# Tuning a nanobody against a Vibrionaceae anti-anti-sigma factor

The starting design is a 121-residue nanobody aimed at an anti-anti-sigma factor from Vibrionaceae.

Target, possibly one domain of the full protein: MDCLLGESLEISTVMDAKIQYAEWLKQSSLLRVNASQVSKVDTAGVQLLASLFVSAKQLNVAIELSESSAVLTEAFVTLGLTSVFNDETDG

Starting nanobody: EVQLVESGGGLVQAGGFLRLSCELRGSVLGFHTRAWFRQAPGKEREFVAGMFRNEPRTEFVKGRFTISRDNAKSTVYLQMSSLKPEDTAIYFCARSLQYRFSSAEEYYHYWGRGTQVTVSS

This is the structural model for those sequences.
């Protein structure tokens, strides 16, 4: 299932995103999350995205994140969330 | 674009050894299992070894093959020793996006092109 993130992962969009992430987890055993359009993030938006990945692990739903922008990647690192999004590896 | 690139195959004498490499190319994050499968001519593809969350799963080859990884290079290695003619096959690297380990090929979402290993007697 191809899942395109919107431009904003911020407190103003988290309620709608929470509903959407819950629907994705119910509809498919495979989520290909694409972050190519993400240009604005805050802590609330990034933490909600991290909760999607945690939920997918718990539900045994396959999940990947592709085309993460520089702004989103820097947010993962700043918040200490890199291991949530990539658990195979990177010390 | 995400790719799995195998290398290290070739022709070797029985009792010899080879090291296969599987590099993950492309910018992608998620939880991973990387595994090696093989397919001999006229046979179905079979599981050989896997790396599940830094834990090797190689029980089916009785210690002749060892799987390891180099995180800095996004590469998983299959060290093959005591090779036998029956090990002759195309060896494929595969990647599963699910958090659970499985030896079933249907569980794997990305596949390399394969590398030929030929063991002569």
């Amino acid at each position: 299932m191809d899942c395109l993130l919107g431009e904003s992962l911020e407190i103003s969009t988290v309620m709608d995103a929470k509903i959407q992430y819950a629907e994705w987890l119910k509809q498919s055993s495979l989520l290909r999350v694409n972050a190519s359009q993400v240009s604005k993030v805050d802590t609330a938006g990034v933490q909600l995205l991290a909760s999607l990945f945690v939920s997918a692990k718990q539900l045994n739903v396959a999940i990947e994140l592709s085309e993460s922008s520089a702004v989103l990647t820097e947010a993962f690192v700043t918040l200490g969330l890199t291991s949530v999004f990539n658990d195979e590896t990177d010390g | 674009e995400v790719q799995l690139v195998e290398s290290g195959g070739g022709l070797v004498q029985a009792g010899g050894f080879l090291r296969l490499s599987c590099e993950l190319r492309g910018s992608v994050l998620g939880f991973h299992t990387r595994a090696w499968f093989r397919q001999a001519p006229g046979k179905e593809r079979e599981f050989v070894a896997g790396m599940f969350r830094n834990e090797p799963r190689t029980e089916f080859v009785k210690g002749r093959f060892t799987i390891s990884r180099d995180n800095a290079k996004s590469t998983v290695y299959l060290q093959m020793s005591s090779l036998k003619p029956e090990d002759t096959a195309i060896y494929f690297c595969a990647r599963s996006l699910q958090y659970r380990f499985s030896s079933a090929e249907e569980y794997y979402h990305y596949w390399g092109r394969g590398t030929q290993v030929t063991v002569s007697s």

Every structure and outcome here comes from prediction, and none from a lab measurement. Numbering runs sequentially along each chain, with no antibody scheme. Target residues are labelled as such; all others are the nanobody's.

CDR1 pairs backbone to backbone with the target, Leu29 with target Leu65 and Gly30 with target Phe85. His32, Arg34 and framework Arg69 gather around target Glu88, in an acidic tail. In CDR3, Arg95 and Tyr110 engage target Glu64 on a strand, while Tyr99 rests against target Lys57 on a helix.

## L29V/L97P

Leu29 contacts target Leu65, Phe85 and Asn86, and Leu97 in CDR3 lies against target Ala62 and Glu64. Binding-wise, the variant is predicted to be essentially unchanged, so the starting design stays.

Val29 keeps the backbone bond but loses the packing against target Leu65, while Pro97 adds a backbone bond to target Ile63. Gains and losses may cancel.

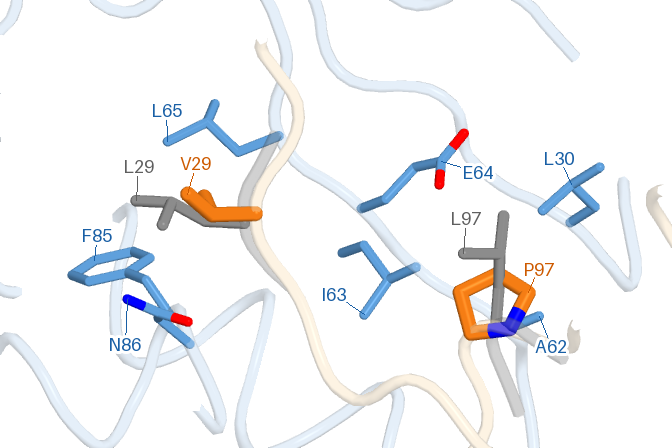
L29V/L97P near target Ile63, Glu64 and Leu65, with old side chains gray, new ones orange and target residues blue. Only one of the repeated predictions is pictured each time, with dashes for its possible hydrogen bonds; the text goes by what most predictions agree on, which may be fewer bonds.

## R34F/R100T

Arg34 forms a salt bridge with target Glu88, and Arg100 touches target Asn60. The pair likely makes a looser binder and is dropped.

No reliable binding mode emerges. Phenylalanine cannot offer a carboxylate a charge or a conventional hydrogen bond, which may matter, but neither change is tested alone.

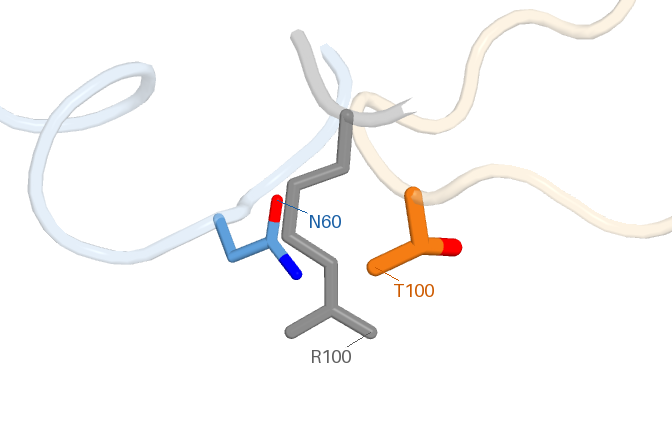
R100T beside target Asn60.

## F52Y/N54R

Neither Phe52 nor Asn54, both in CDR2, has a steady target contact. The predicted call is enhanced binding, making this the best design so far.

Arg54 forms a salt bridge with target Asp90, while Tyr52 stays off the target. Arg34 also reaches target Asp87, though Phe31 and His32 lose contacts. Extra positive charge by the acidic tail is a plausible explanation, without ruling out a contribution from Tyr52.

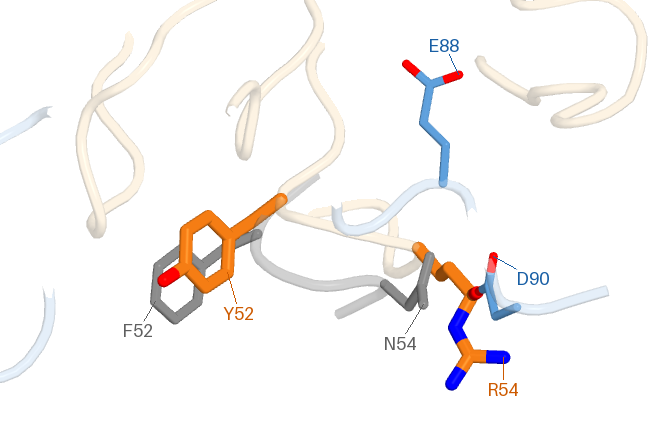
F52Y/N54R with target Glu88 and Asp90.

## Y107N

Tyr107 in CDR3 has no consistent contact with the target. Predicted binding is severely impaired, and the tyrosine stays.

The complex can no longer be modelled with confidence. Contacts don't explain this; perhaps the ring supports the shape of CDR3.

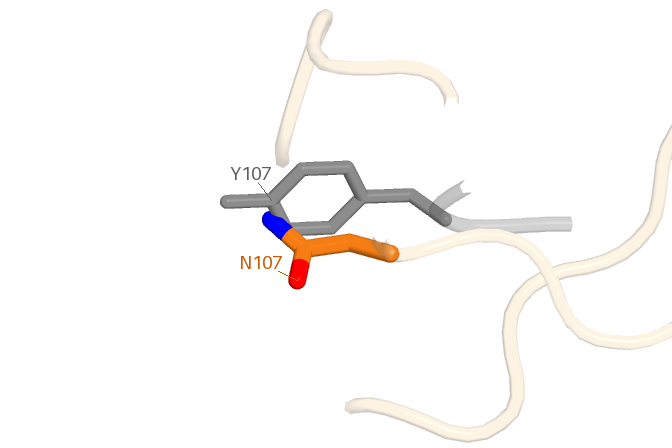
Y107N, with no target residue close enough to draw.

## R34N

Arg34 now bridges target Asp87 and Glu88. Asparagine likely makes the binder neither tighter nor looser, and is not adopted.

Asn34 hydrogen-bonds to target Glu88, while His32 and Arg53 pick up target Asp87. Neighbours seem able to cover for the missing charge.

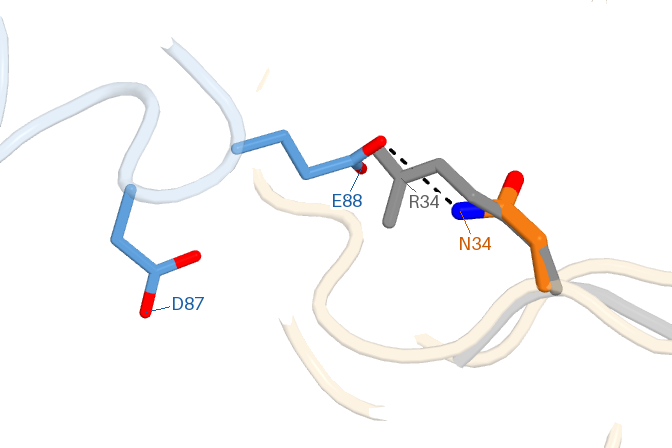
R34N with target Asp87 and Glu88.

## H32K/Y99Q

His32 only grazes target Asp87, and Tyr99 leans on target Ala56 and Lys57. The prediction is sharply reduced binding, so both changes go.

There is no dependable docked structure. Losing the aromatic surface against the helix could be responsible, but so could the lysine.

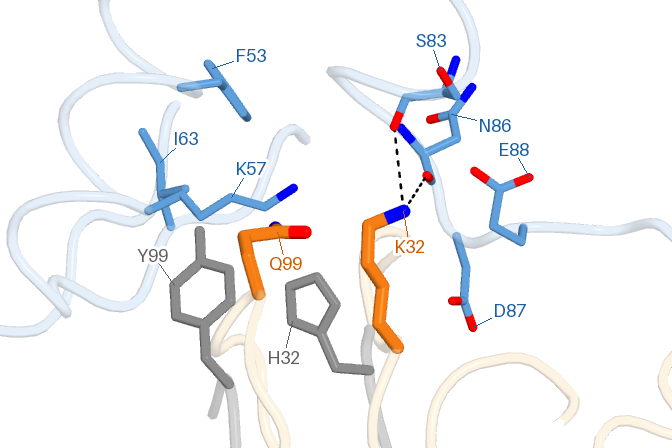
H32K/Y99Q near target Phe53, Lys57, Ile63 and Asp87.

## R53V/R95N

Arg53 in CDR2 sits near the like-charged target Lys57, and Arg95 currently pairs with target Glu88. Modelled binding is much worse, and the variant is discarded.

Neither replacement holds a target contact, the nanobody shifts, and Arg34 loses target Asp87. Removing positive charge near the acidic tail probably costs more than relieving the repulsion saves.

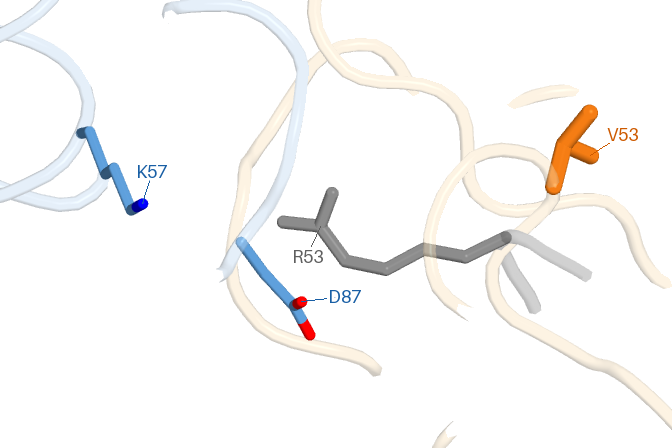
R53V with target Lys57 and Asp87.

## R34N/L97I

Arg34 pairs with target Asp87 and Glu88, and Leu97 rests on target Glu64. This likely gives a far looser binder and is not kept.

The prediction settles on no trustworthy arrangement. R34N alone is neutral, so suspicion falls on Ile97 or the combination. Branching close to the backbone may fit poorly against the strand.

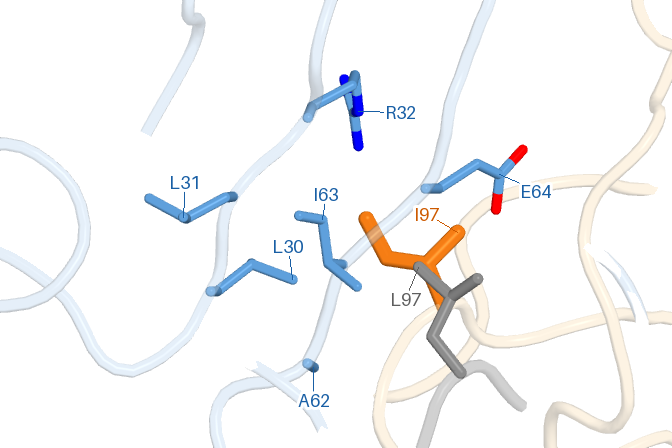
L97I by target Ala62, Ile63 and Glu64.

## S27V/L97P

Ser27 in CDR1 makes a backbone bond with target Glu67, and Leu97 contacts target Glu64. The predicted call is a large loss of binding, so neither carries forward.

Pro97 again bonds to target Ile63, but Val27 only skims the target and the bond to target Glu67 disappears. Valine may disturb CDR1's backbone pairing, although proline's earlier tolerance came in a different background.

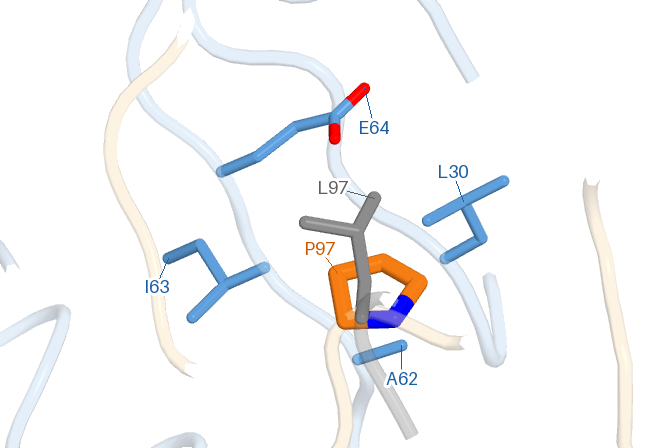
L97P with target Leu30, Ala62, Ile63 and Glu64.

## L29I/Y110L

Leu29 nestles among target Leu65, Phe76, Phe85 and Asn86, and Tyr110 hydrogen-bonds to target Glu64. Predicted binding is badly impaired, and the pair is dropped.

No convincing complex forms in the model. Leu110 lacks the hydroxyl and Ile29 presents a different shape to the pocket; either could matter.

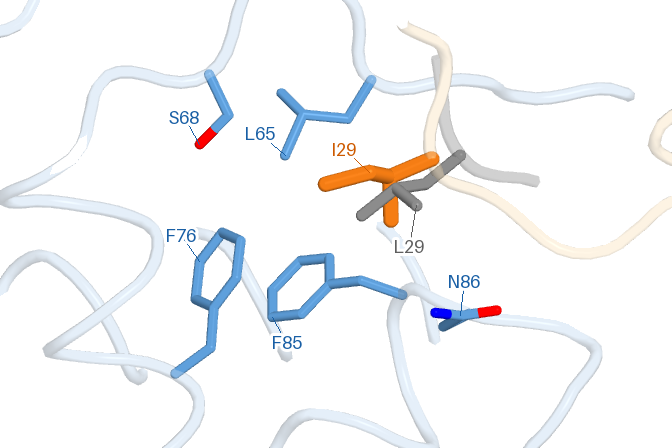
L29I among target Leu65, Phe76, Phe85 and Asn86.

## R53F

Arg53's only notable interaction is its like-charge approach to target Lys57. Phenylalanine likely makes a much looser binder, so arginine remains.

The nanobody's placement becomes uncertain. Since this change stands alone, Arg53 apparently matters more than its contacts suggest, perhaps through attraction to nearby target Asp87.

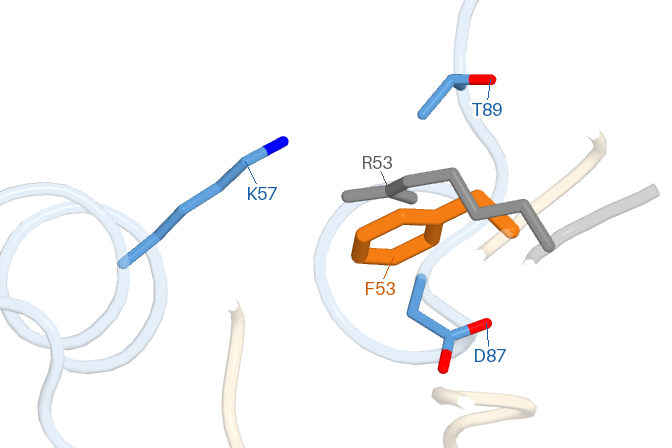
R53F near target Lys57, Asp87 and Thr89.

## L29M/R100D

Leu29 occupies the pocket by target Leu65, Phe76 and Phe85, while Arg100 just brushes target Asn60. The prediction is enhanced binding, and this becomes the best design so far.

Met29 keeps the backbone bond and its contacts with target Leu65, Phe76 and Asn86, but not target Phe85. Asp100 makes no steady contact. Flexible methionine may fit more comfortably, though this variant cannot separate the changes.

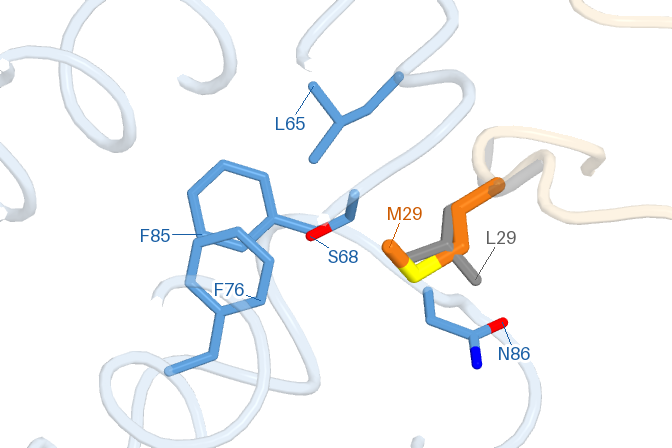
L29M among target Leu65, Phe76, Phe85 and Asn86.

## M29I/Y99D

Met29 sits against target Leu65, Phe76 and Asn86, and Tyr99 against target Lys57. Computed binding is heavily impaired, and both changes are rejected.

No credible binding mode remains. Aspartate might seem a natural partner for lysine, but it gives up the ring. Ile29 has again appeared alongside another change, so blame stays unassigned.

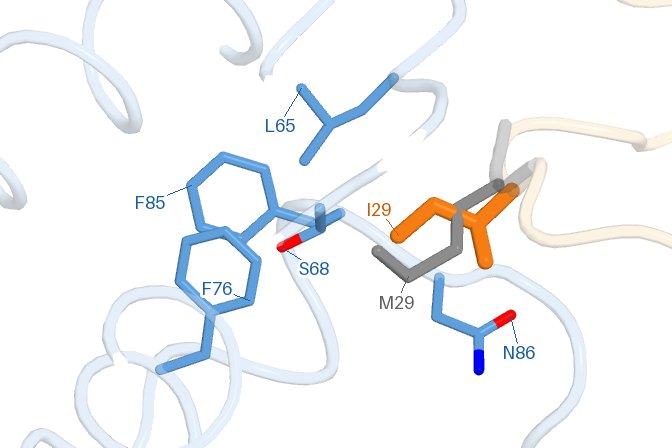
M29I with target Leu65, Phe76 and Phe85.

## M29L

This returns leucine to the pocket where Met29 contacts target Leu65, Phe76 and Asn86, leaving Asp100 in place. It likely makes a far looser binder, so methionine stays.

Leu29 keeps the backbone bond and regains target Phe85, but loses its packing against target Leu65. Methionine itself therefore matters in this background, possibly because an unbranched chain adapts better to the pocket.

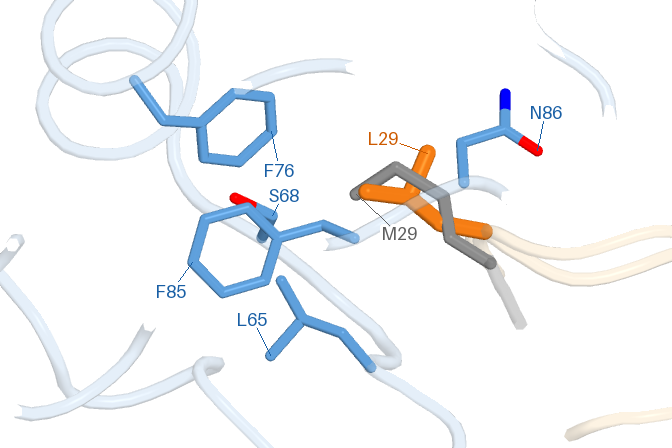
M29L with target Leu65, Phe76 and Phe85.

## H32R

His32 makes only glancing contact with target Asp87. The predicted call is stronger binding, and this is the new best design so far.

Arg32 forms a salt bridge with target Asp87 and hydrogen-bonds to the backbone of target Ile63. Tyr99 gains contact with target Ile63 and a bond to the backbone of target Phe53. Arginine's long reach and multiple donors probably let it link the tail and the strand.

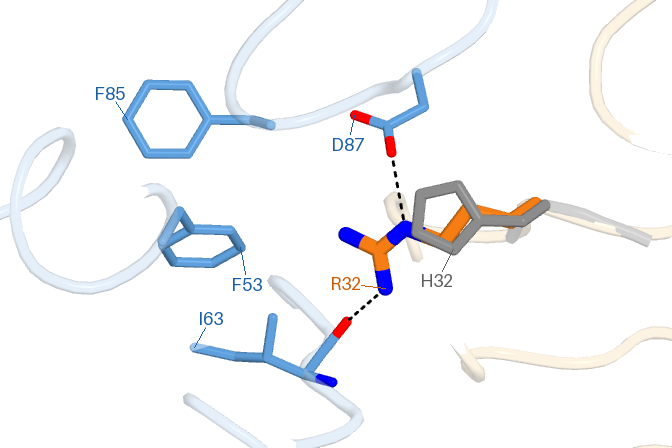
H32R with target Phe53, Ile63, Phe85 and Asp87.

## R54N/Y110D

Arg54 now lies against target Thr89, and Tyr110 bonds to target Glu64. Predicted binding is strongly impaired, and the pair is set aside.

Asn54 scarcely reaches the tail. Asp110 finds a salt bridge with target Arg32, but the nanobody's own Arg32 loses target Ile63, and Tyr99 loses target Ala56 and Val61. The new ion pair seems too little to offset those losses.

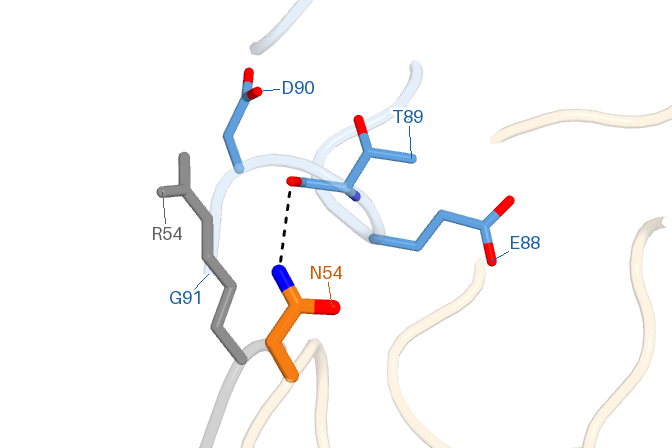
R54N by target Glu88, Thr89, Asp90 and Gly91.

## R34K/D100Q

Arg34 pairs with target Glu88, and Asp100 is at most in light contact with target Asn60. The variant is expected to bind about equally well and is not adopted.

Lys34 preserves the salt bridge and Gln100 stays peripheral, suggesting that both positions have some latitude.

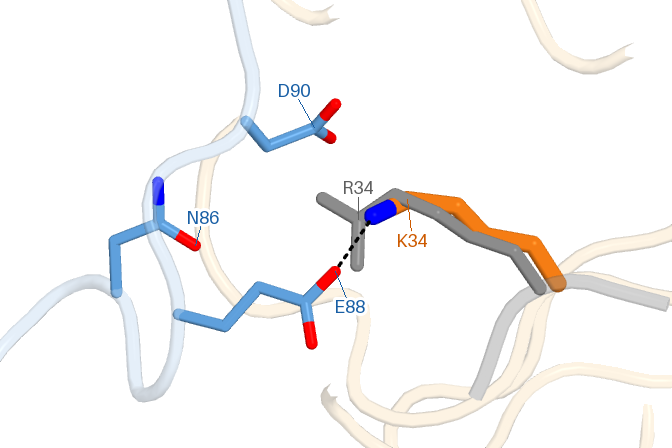
R34K with target Asn86, Glu88 and Asp90.

## R32T/R53Q

Arg32 links target Ile63 and Asp87. Arg53, still near target Lys57, now also pairs with target Asp87 and touches target Asp90. The prediction is greatly reduced binding, so both arginines stay.

Thr32 has no steady contact, Gln53 only grazes target Asp87, and Tyr99 loses its bond to target Phe53. Arg34 steps in at target Asp87, apparently without making up the difference.

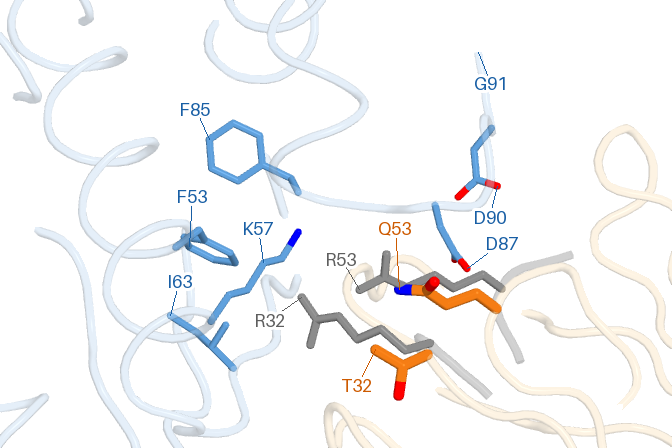
R32T/R53Q near target Lys57, Ile63, Asp87 and Asp90.

## The resulting design and what the target favors

The overall best carries L29M/H32R/F52Y/N54R/R100D. It is predicted to bind far better than the start, with a confidently modelled interface.

Final nanobody: EVQLVESGGGLVQAGGFLRLSCELRGSVMGFRTRAWFRQAPGKEREFVAGMYRREPRTEFVKGRFTISRDNAKSTVYLQMSSLKPEDTAIYFCARSLQYDFSSAEEYYHYWGRGTQVTVSS

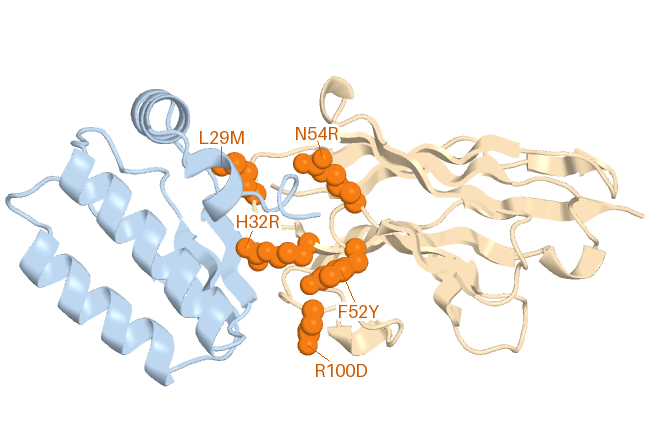
The final complex, target pale blue and nanobody pale orange, with changed side chains as orange spheres.

The predictions favor a CDR1 whose backbone at Ser27, Met29 and Gly30 pairs with target Glu67, Leu65 and Phe85. The pocket by target Leu65 and Phe76 prefers flexible, hydrophobic methionine at position 29.

The acidic tail, target Asp87 through Asp90, favors long cationic side chains. Single changes support Arg32 and Arg53, while the evidence for Arg54 comes from paired ones. Position 34 accepts arginine, lysine or asparagine, all able to bond to target Glu88, and position 100 looks peripheral.

In CDR3, the predictions favor keeping Tyr99 against the helix and Tyr110 bonded to target Glu64, though neither is tested alone. They also argue for caution with Val27, Ile29 and Ile97, seen only in unfavorable pairs. Above all, they advise against removing Arg53 just because it sits near a lysine, or replacing Tyr107 just because it has no steady target contact.